Two helices on a greasy strand and an acidic helix

How can a small protein cover a surface that is oily in the middle and charged at the edges? That is the problem posed by this site on the DUF4388 domain-containing protein from Gammaproteobacteria. Apolar side chains need apolar partners and close contact, while charged ones need an opposite charge or water.

Target sequence: MPDTYQPFRNYRELLTLVSTLCEEGRTGSLFVISETNSLARIVIVAGNIIHFEYRLKKGSDAIPLFREIENGSFDFKDGKVISHKPAPLPATETVLAQLGGKPVKPAAQAPAAGAGSGATRRASTAEALEQIEQQLVDVLGPMGALVWEEHLERAGGADADLDLRQLIKDVATEIDDPEKAIGFRNRLLQGLG

Starting binder sequence: SKREKEKKMIEKDLARLERRIAKYKALAEAADDEGDYDVAYGELLLSEFVYAHFKHQLEEVNQ

Folding the sequences together gives this model.
Amino acid sequence: MPDTYQPFRNYRELLTLVSTLCEEGRTGSLFVISETNSLARIVIVAGNIIHFEYRLKKGSDAIPLFREIENGSFDFKDGKVISHKPAPLPATETVLAQLGGKPVKPAAQAPAAGAGSGATRRASTAEALEQIEQQLVDVLGPMGALVWEEHLERAGGADADLDLRQLIKDVATEIDDPEKAIGFRNRLLQGLG
Amino acid sequence: SKREKEKKMIEKDLARLERRIAKYKALAEAADDEGDYDVAYGELLLSEFVYAHFKHQLEEVNQ
Repeated sequence: MPDTYQPFRNYRELLTLVSTLCEEGRTGSLFVISETNSLARIVIVAGNIIHFEYRLKKGSDAIPLFREIENGSFDFKDGKVISHKPAPLPATETVLAQLGGKPVKPAAQAPAAGAGSGATRRASTAEALEQIEQQLVDVLGPMGALVWEEHLERAGGADADLDLRQLIKDVATEIDDPEKAIGFRNRLLQGLG
Repeated sequence: SKREKEKKMIEKDLARLERRIAKYKALAEAADDEGDYDVAYGELLLSEFVYAHFKHQLEEVNQ
């Protein structure tokens, strides 16, 4: 039976693993389950990171969340995987530096982007989607991330005009324990106000 | 018991993952282009990774 996953004890070990895969020119997919039961997928081709995803964030947006990982398990599957349509990702050297270095200021946010910009509404929706996923993962473990992705995709994705209340009710049907399902629904619906 | 309830929950997750694995195997086999194949195969590998996670947890519960 092939070894399907191995533990890592701290973020430094995880960063070293990613760096080593890149330095060795490896081709394959690195899967990670963090201590919070969140899933990452990192696709590497000839040592170049071509896809970076964690907690349904892709590209550079996933890097700050990935850096919060303290421990977990991983598996690297050798073999070419043709790249998906990923979010923008800088060169691999830059990704590795961001994973190991201090956060850079959001240079794309010029001072002209003042308070009350149109981005406020989308940020609020994005926060709600993150809360739904987190609560579902709390109940279902890593299975929650997979279930959430399926329901979100059926609803048209994170950028669609989503009915959050209906989405919460739909994913709650995936929780077999009726008490947990009711609790999940009530917590999230109350949060939407 | 608490251990028995945890074991049954893990076994349900394994069964869901078996169905998910079968789904993405079928989608990969049916794919007409490399894009659809890569998406299905990627989801298959991810599902197999999560399956292994739950198998490991089941072994720990049984100790």

Nothing here has been tested at the bench: structures and outcomes alike are computed.

On the target, F31, V32, I33, L39 and F74 come from strands, and P142, M143 and L146 from a helix. Around them lie the basic R41 and K77 and the acidic E149, E150, E174, D176 and D177. The binder is a pair of helices. In its helix 1, D13, R16 and L17 lie against target M143, with K12 and R20 near the acids. In its helix 2, F49 sits on the strands, flanked by L45, L46, V50, H53 and F54.

Each trial changes the reference, meaning the best design so far. A replacement is kept only if the new design ranks higher. Try guessing each outcome once the replacements are named.

Trial 1 is E43L+H53N, both in helix 2. E43 forms a salt bridge with target R41 but sits close to the like-charged E149; H53 touches I33 and P142. The new design ranks lower, so the reference stays. The pose shifts, L43 now lies against acidic E149 and E150, and N53 touches Y5 and hydrogen-bonds to S73. A likely reason is that leucine gives up a charge pair and gains only acidic neighbors.

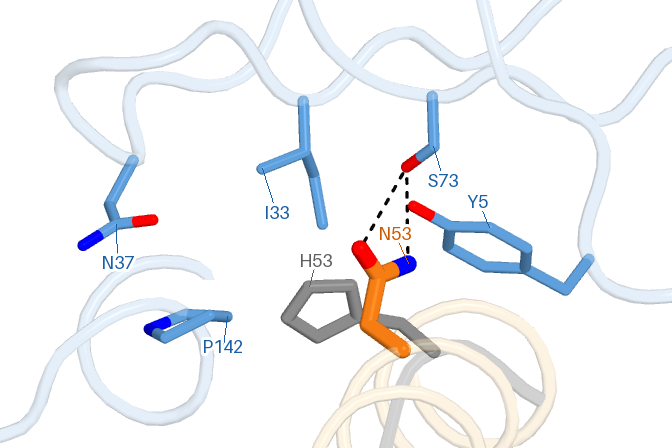
Close-up of H53N near target Y5, I33, N37, S73 and P142, with the old side chain gray, the new one orange and the target's residues blue. Each close-up shows one of several predicted models, with close polar atoms joined by dashes; the discussion ignores those that don't recur across predictions.

Trial 2 is R20L+E34G. R20, in helix 1, touches target L146 and forms salt bridges with E149 and E150; E34, at the start of helix 2, has no lasting contact. The pair is predicted to be harmless, but it brings no gain and is not kept. L20 still touches L146 and E150, and binder K23 picks up a salt bridge with E150, which may offset the lost arginine charge.

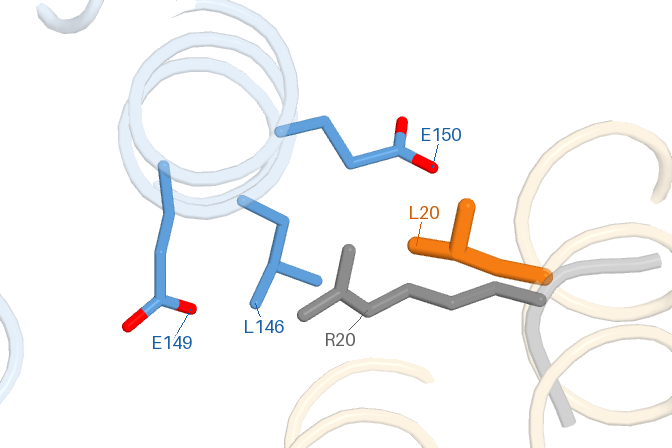
Close-up of R20L near target L146, E149 and E150.

Trial 3 is L45Y+F49Y, on the strand-facing side of helix 2. L45 touches target F31 and K77, while F49 reaches Y5, F31, V32, I33, F74 and D75. The predicted effect is strongly negative, and the reference stands. Yet Y49 gains hydrogen bonds to S73 and to the backbone of I33, S73 and F74, and Y45 adds contact with K80. The contacts do not explain the loss; perhaps the added hydroxyls sit poorly in largely apolar surroundings.

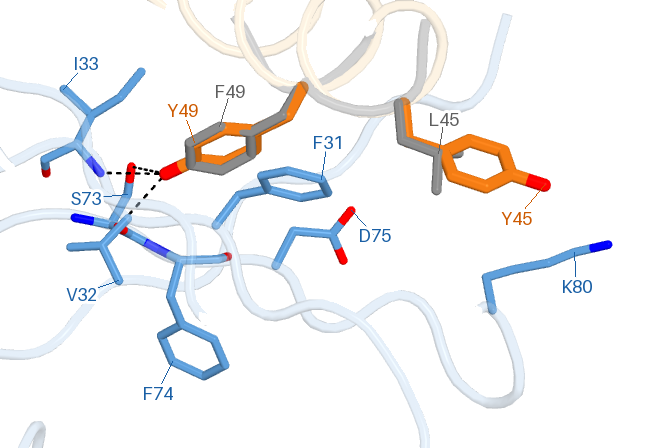
Close-up of L45Y and F49Y near target F31, V32, I33, S73, F74, D75 and K80.

Trial 4 is F49I+F54L. F49 has the strand contacts just described, and F54, further along helix 2, lies against target P142 and M143. This design scores far below the reference and is dropped. I49 loses Y5 and V32, while L54 keeps both its partners. Isoleucine is smaller and has no ring, so it probably covers the strands less well, though F54L may share the blame.

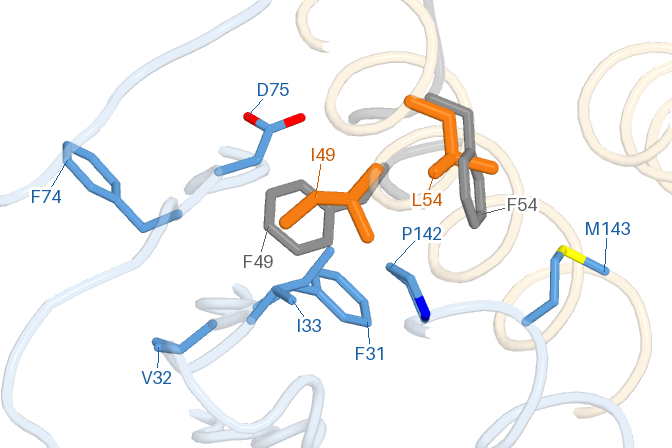
Close-up of F49I and F54L near target F31, V32, I33, F74, D75, P142 and M143.

Trial 5 is H53W+F54Y, starting from H53 on target I33 and P142 and F54 on P142 and M143. The design ranks higher, and both replacements enter the reference. W53 keeps its partners and adds Y5 and N37. Y54 keeps its own and hydrogen-bonds through its side chain to the backbone of L140 and M143. The likely gain is wider aromatic cover plus a polar group that finds partners, but the two effects cannot be separated.

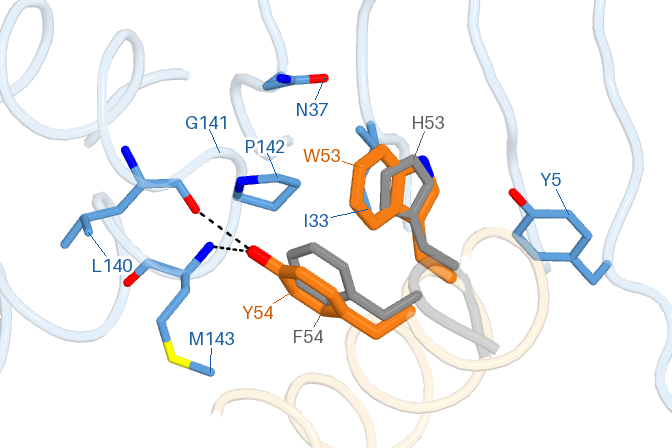
Close-up of H53W and F54Y near target Y5, I33, N37, L140, G141, P142 and M143.

Trial 6 is D13M+R16H, in the middle of helix 1. D13 lies against target M143; R16 does too, and also forms salt bridges with E150 and E174. The predicted effect is positive, and both replacements are carried forward. M13 touches L140 as well as M143, and H16 keeps M143 and hydrogen-bonds to E150. Elsewhere, K5 gains a salt bridge with D177, M9 reaches L140, and R20 loses E149. Replacing an acid with an apolar side chain beside M143 is a plausible reason, but no trial isolates it from R16H.

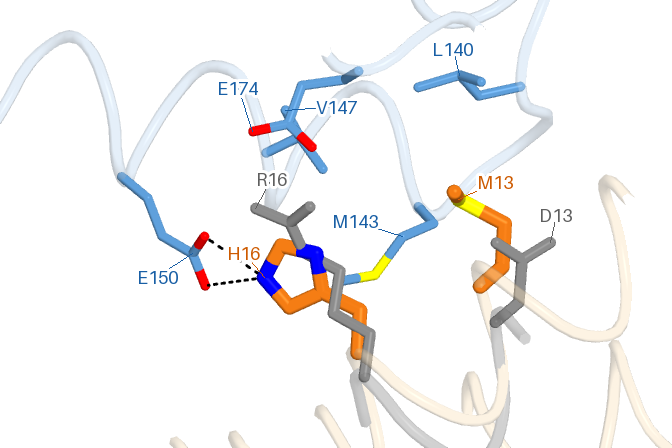
Close-up of D13M and R16H near target L140, M143, V147, E150 and E174.

Trial 7 is L17M+H56W. L17, in helix 1, touches target M143, and H56, late in helix 2, touches Y5. By the model, this version is less likely to bind, so the reference is unchanged. M17 adds contact with L146, but W56 finds no lasting partner and K5 loses its salt bridge with D177. The large tryptophan may simply be left exposed.

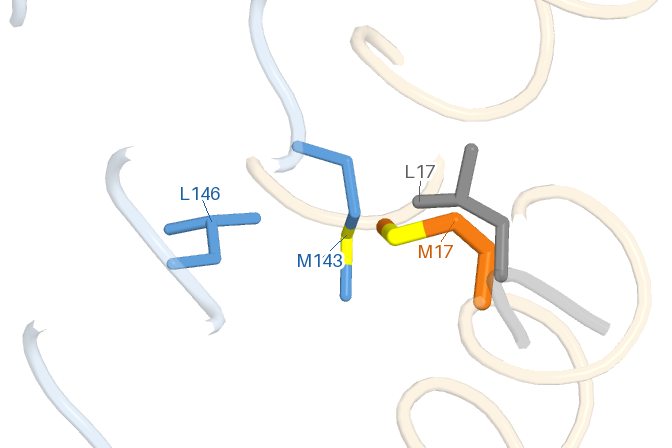
Close-up of L17M near target M143 and L146.

Trial 8 is R20L+Y54Q. R20 touches target L146 and forms a salt bridge with E150; Y54 holds P142, M143 and the backbone of L140 and M143. The outcome is a lower rank, and neither replacement is kept. L20 still touches L146 and E150, but Q54 only grazes L140. R20L was predicted to be harmless beside E34G, so the loss of tyrosine's ring and hydrogen bonds is the likelier cause, though not a proven one.

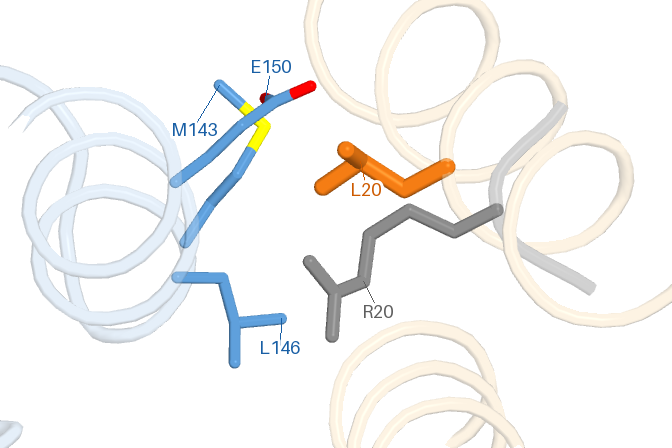
Close-up of R20L near target M143, L146 and E150.

Trial 9 is L45F+Y51H. L45 touches target F31 and K77; Y51 has no steady partner. The design scores below the reference and is set aside. The whole pose shifts: F45 spreads over Y5, F31, I33, F74 and D75, while E43 loses R41 and both L46 and F49 lose F31. The bulkier ring probably displaces its neighbors rather than adding to them.

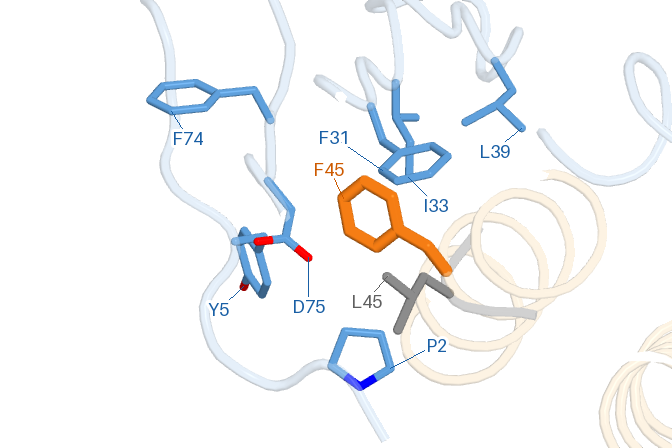
Close-up of L45F, with the old binder laid onto the new pose, near target P2, Y5, F31, I33, L39, F74 and D75.

Trial 10 is G42M+Y51S. G42, early in helix 2, makes only slight contact with target F31 and V81, and Y51 again touches nothing steadily. The model sees practically no difference, so the reference remains. M42 rests properly on F31 and V81, while S51 stays without contact. Extra apolar contact at this edge seems to add little.

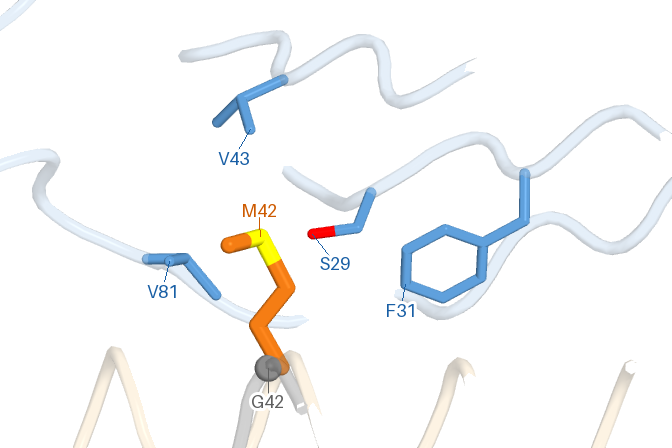
Close-up of G42M near target S29, F31, V43 and V81.

Trial 11 is K12L+Y41N. K12, in helix 1, forms a salt bridge with target D176 and hydrogen-bonds to the backbone of E174; Y41 just brushes V81. The pair is predicted to be neutral and is not adopted. L12 keeps contact with D176 but not the polar bonds, and N41 touches nothing. R20 regains a salt bridge with E149, which may compensate.

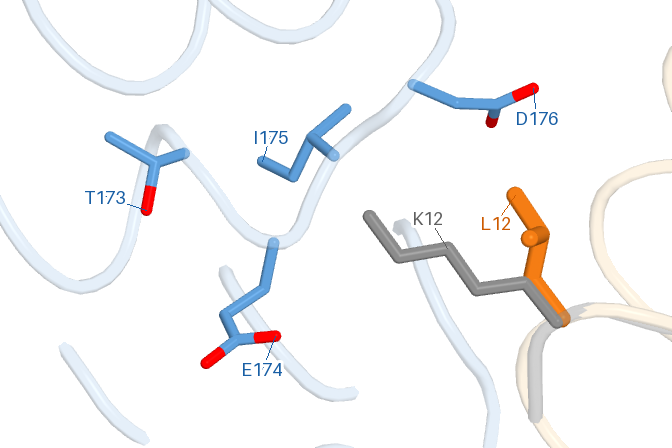
Close-up of K12L near target T173, E174, I175 and D176.

Trial 12 is M13E+F49Y. M13 touches target L140 and M143, and F49 covers F31, V32, I33, F74 and D75. The predicted effect is negative, and the reference holds. E13 loses L140, whereas Y49 keeps its strand contacts and again hydrogen-bonds to S73 and the backbone of I33, S73 and F74. An acid beside apolar L140 and M143 is a poor match, but F49Y may also contribute.

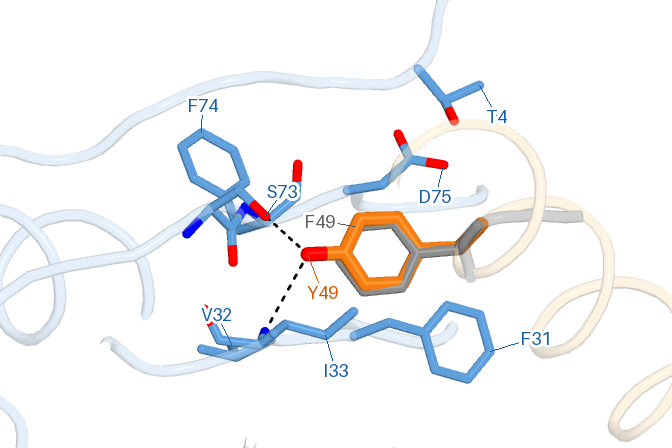
Close-up of F49Y near target T4, F31, V32, I33, S73, F74 and D75.

Trial 13 is G35D+Y54W. G35, near the start of helix 2, makes slight contact with target I82; Y54 has its P142, M143 and backbone contacts. The result ranks far lower and is rejected. W54 keeps only L140, D35 touches nothing, and helix 1 loses contacts made by K5, M9 and K12. Tryptophan is bulkier and lacks tyrosine's hydroxyl, a likely part of the problem.

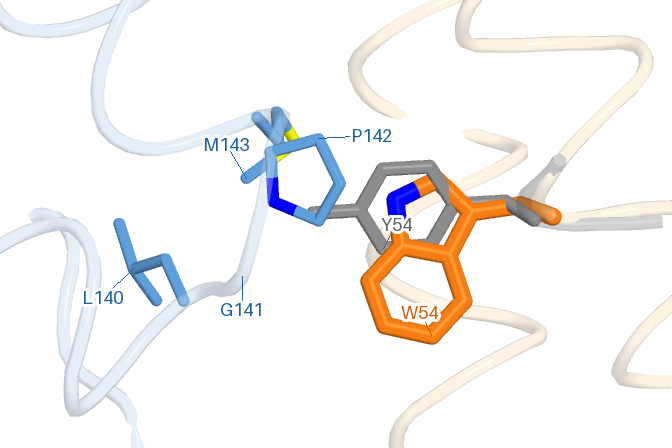
Close-up of Y54W near target L140, G141, P142 and M143.

Trial 14 is L46M+H56R. L46 touches target F31, L39, R41 and L146, and H56 touches Y5. The two designs are predicted to be on a par, so the reference is retained. M46 keeps every partner, and R56 adds a salt bridge with D3. Leucine and methionine are both apolar and similar in size, which fits.

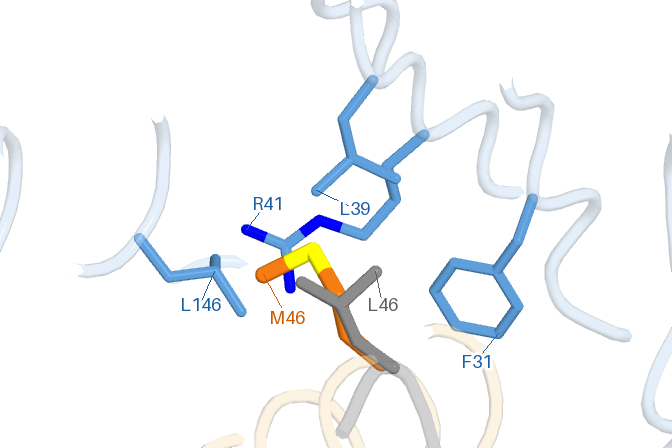
Close-up of L46M near target F31, L39, R41 and L146.

Trial 15 is L45V+H56L. L45 touches target F31 and K77, and H56 touches Y5. The change is predicted to make no real difference, and it is not kept. V45 holds both partners, while L56 loses Y5. Valine, also apolar, seems to suffice at position 45.

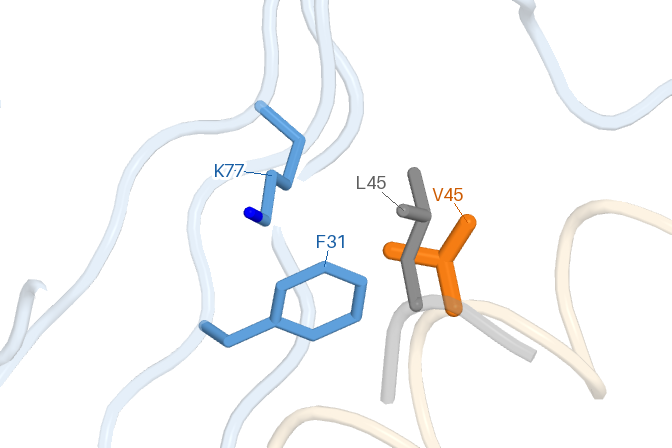
Close-up of L45V near target F31 and K77.

The best design overall is therefore the one from trial 6: the starting binder with D13M, R16H, H53W and F54Y. It is predicted to bind better than the start.

Final binder sequence: SKREKEKKMIEKMLAHLERRIAKYKALAEAADDEGDYDVAYGELLLSEFVYAWYKHQLEEVNQ

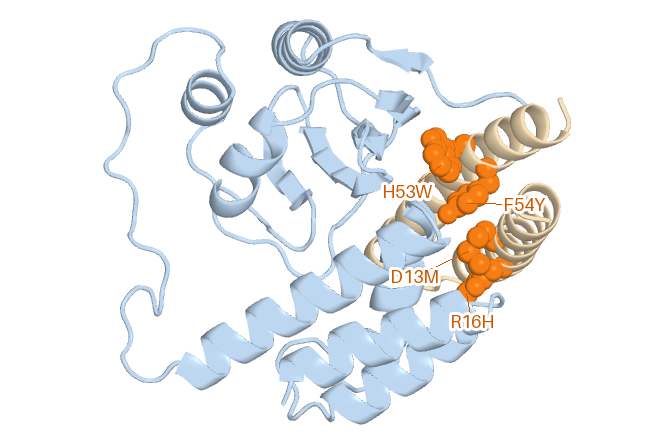
The whole final complex, with the target pale blue, the binder pale orange, and the side chains that differ from the start shown as orange spheres.

What does this target want from a binder? On helix 2, the predictions favor an apolar ridge against the strands. Position 49 does best as phenylalanine: every design with isoleucine or tyrosine there ranks lower, though always with a second replacement. Position 46 accepts leucine or methionine, and position 45 leucine or valine; both designs with an aromatic at 45 do worse.

Beside P142 and M143, the predictions favor tryptophan at 53 and tyrosine at 54, which arrived together. Leucine, glutamine and tryptophan at 54 all appear in lower-ranked designs, so a ring that also offers a hydroxyl looks like the best fit.

On helix 1, they favor methionine at 13 and histidine at 16, again as a pair, with leucine kept at 17. Basic residues suit the acidic edge, but K12 and R20 can each become leucine without clear predicted harm in at least one pairing. At 43, glutamate can pair with R41, and its one replacement, leucine, belongs to a lower-ranked design.

What to avoid, according to the predictions, is an acid facing L140 and M143, a polar or smaller side chain in place of F49, and bulk that shifts the pose or finds no partner. New contacts alone are no guarantee: Y49 gains hydrogen bonds in both its trials, and both designs rank lower.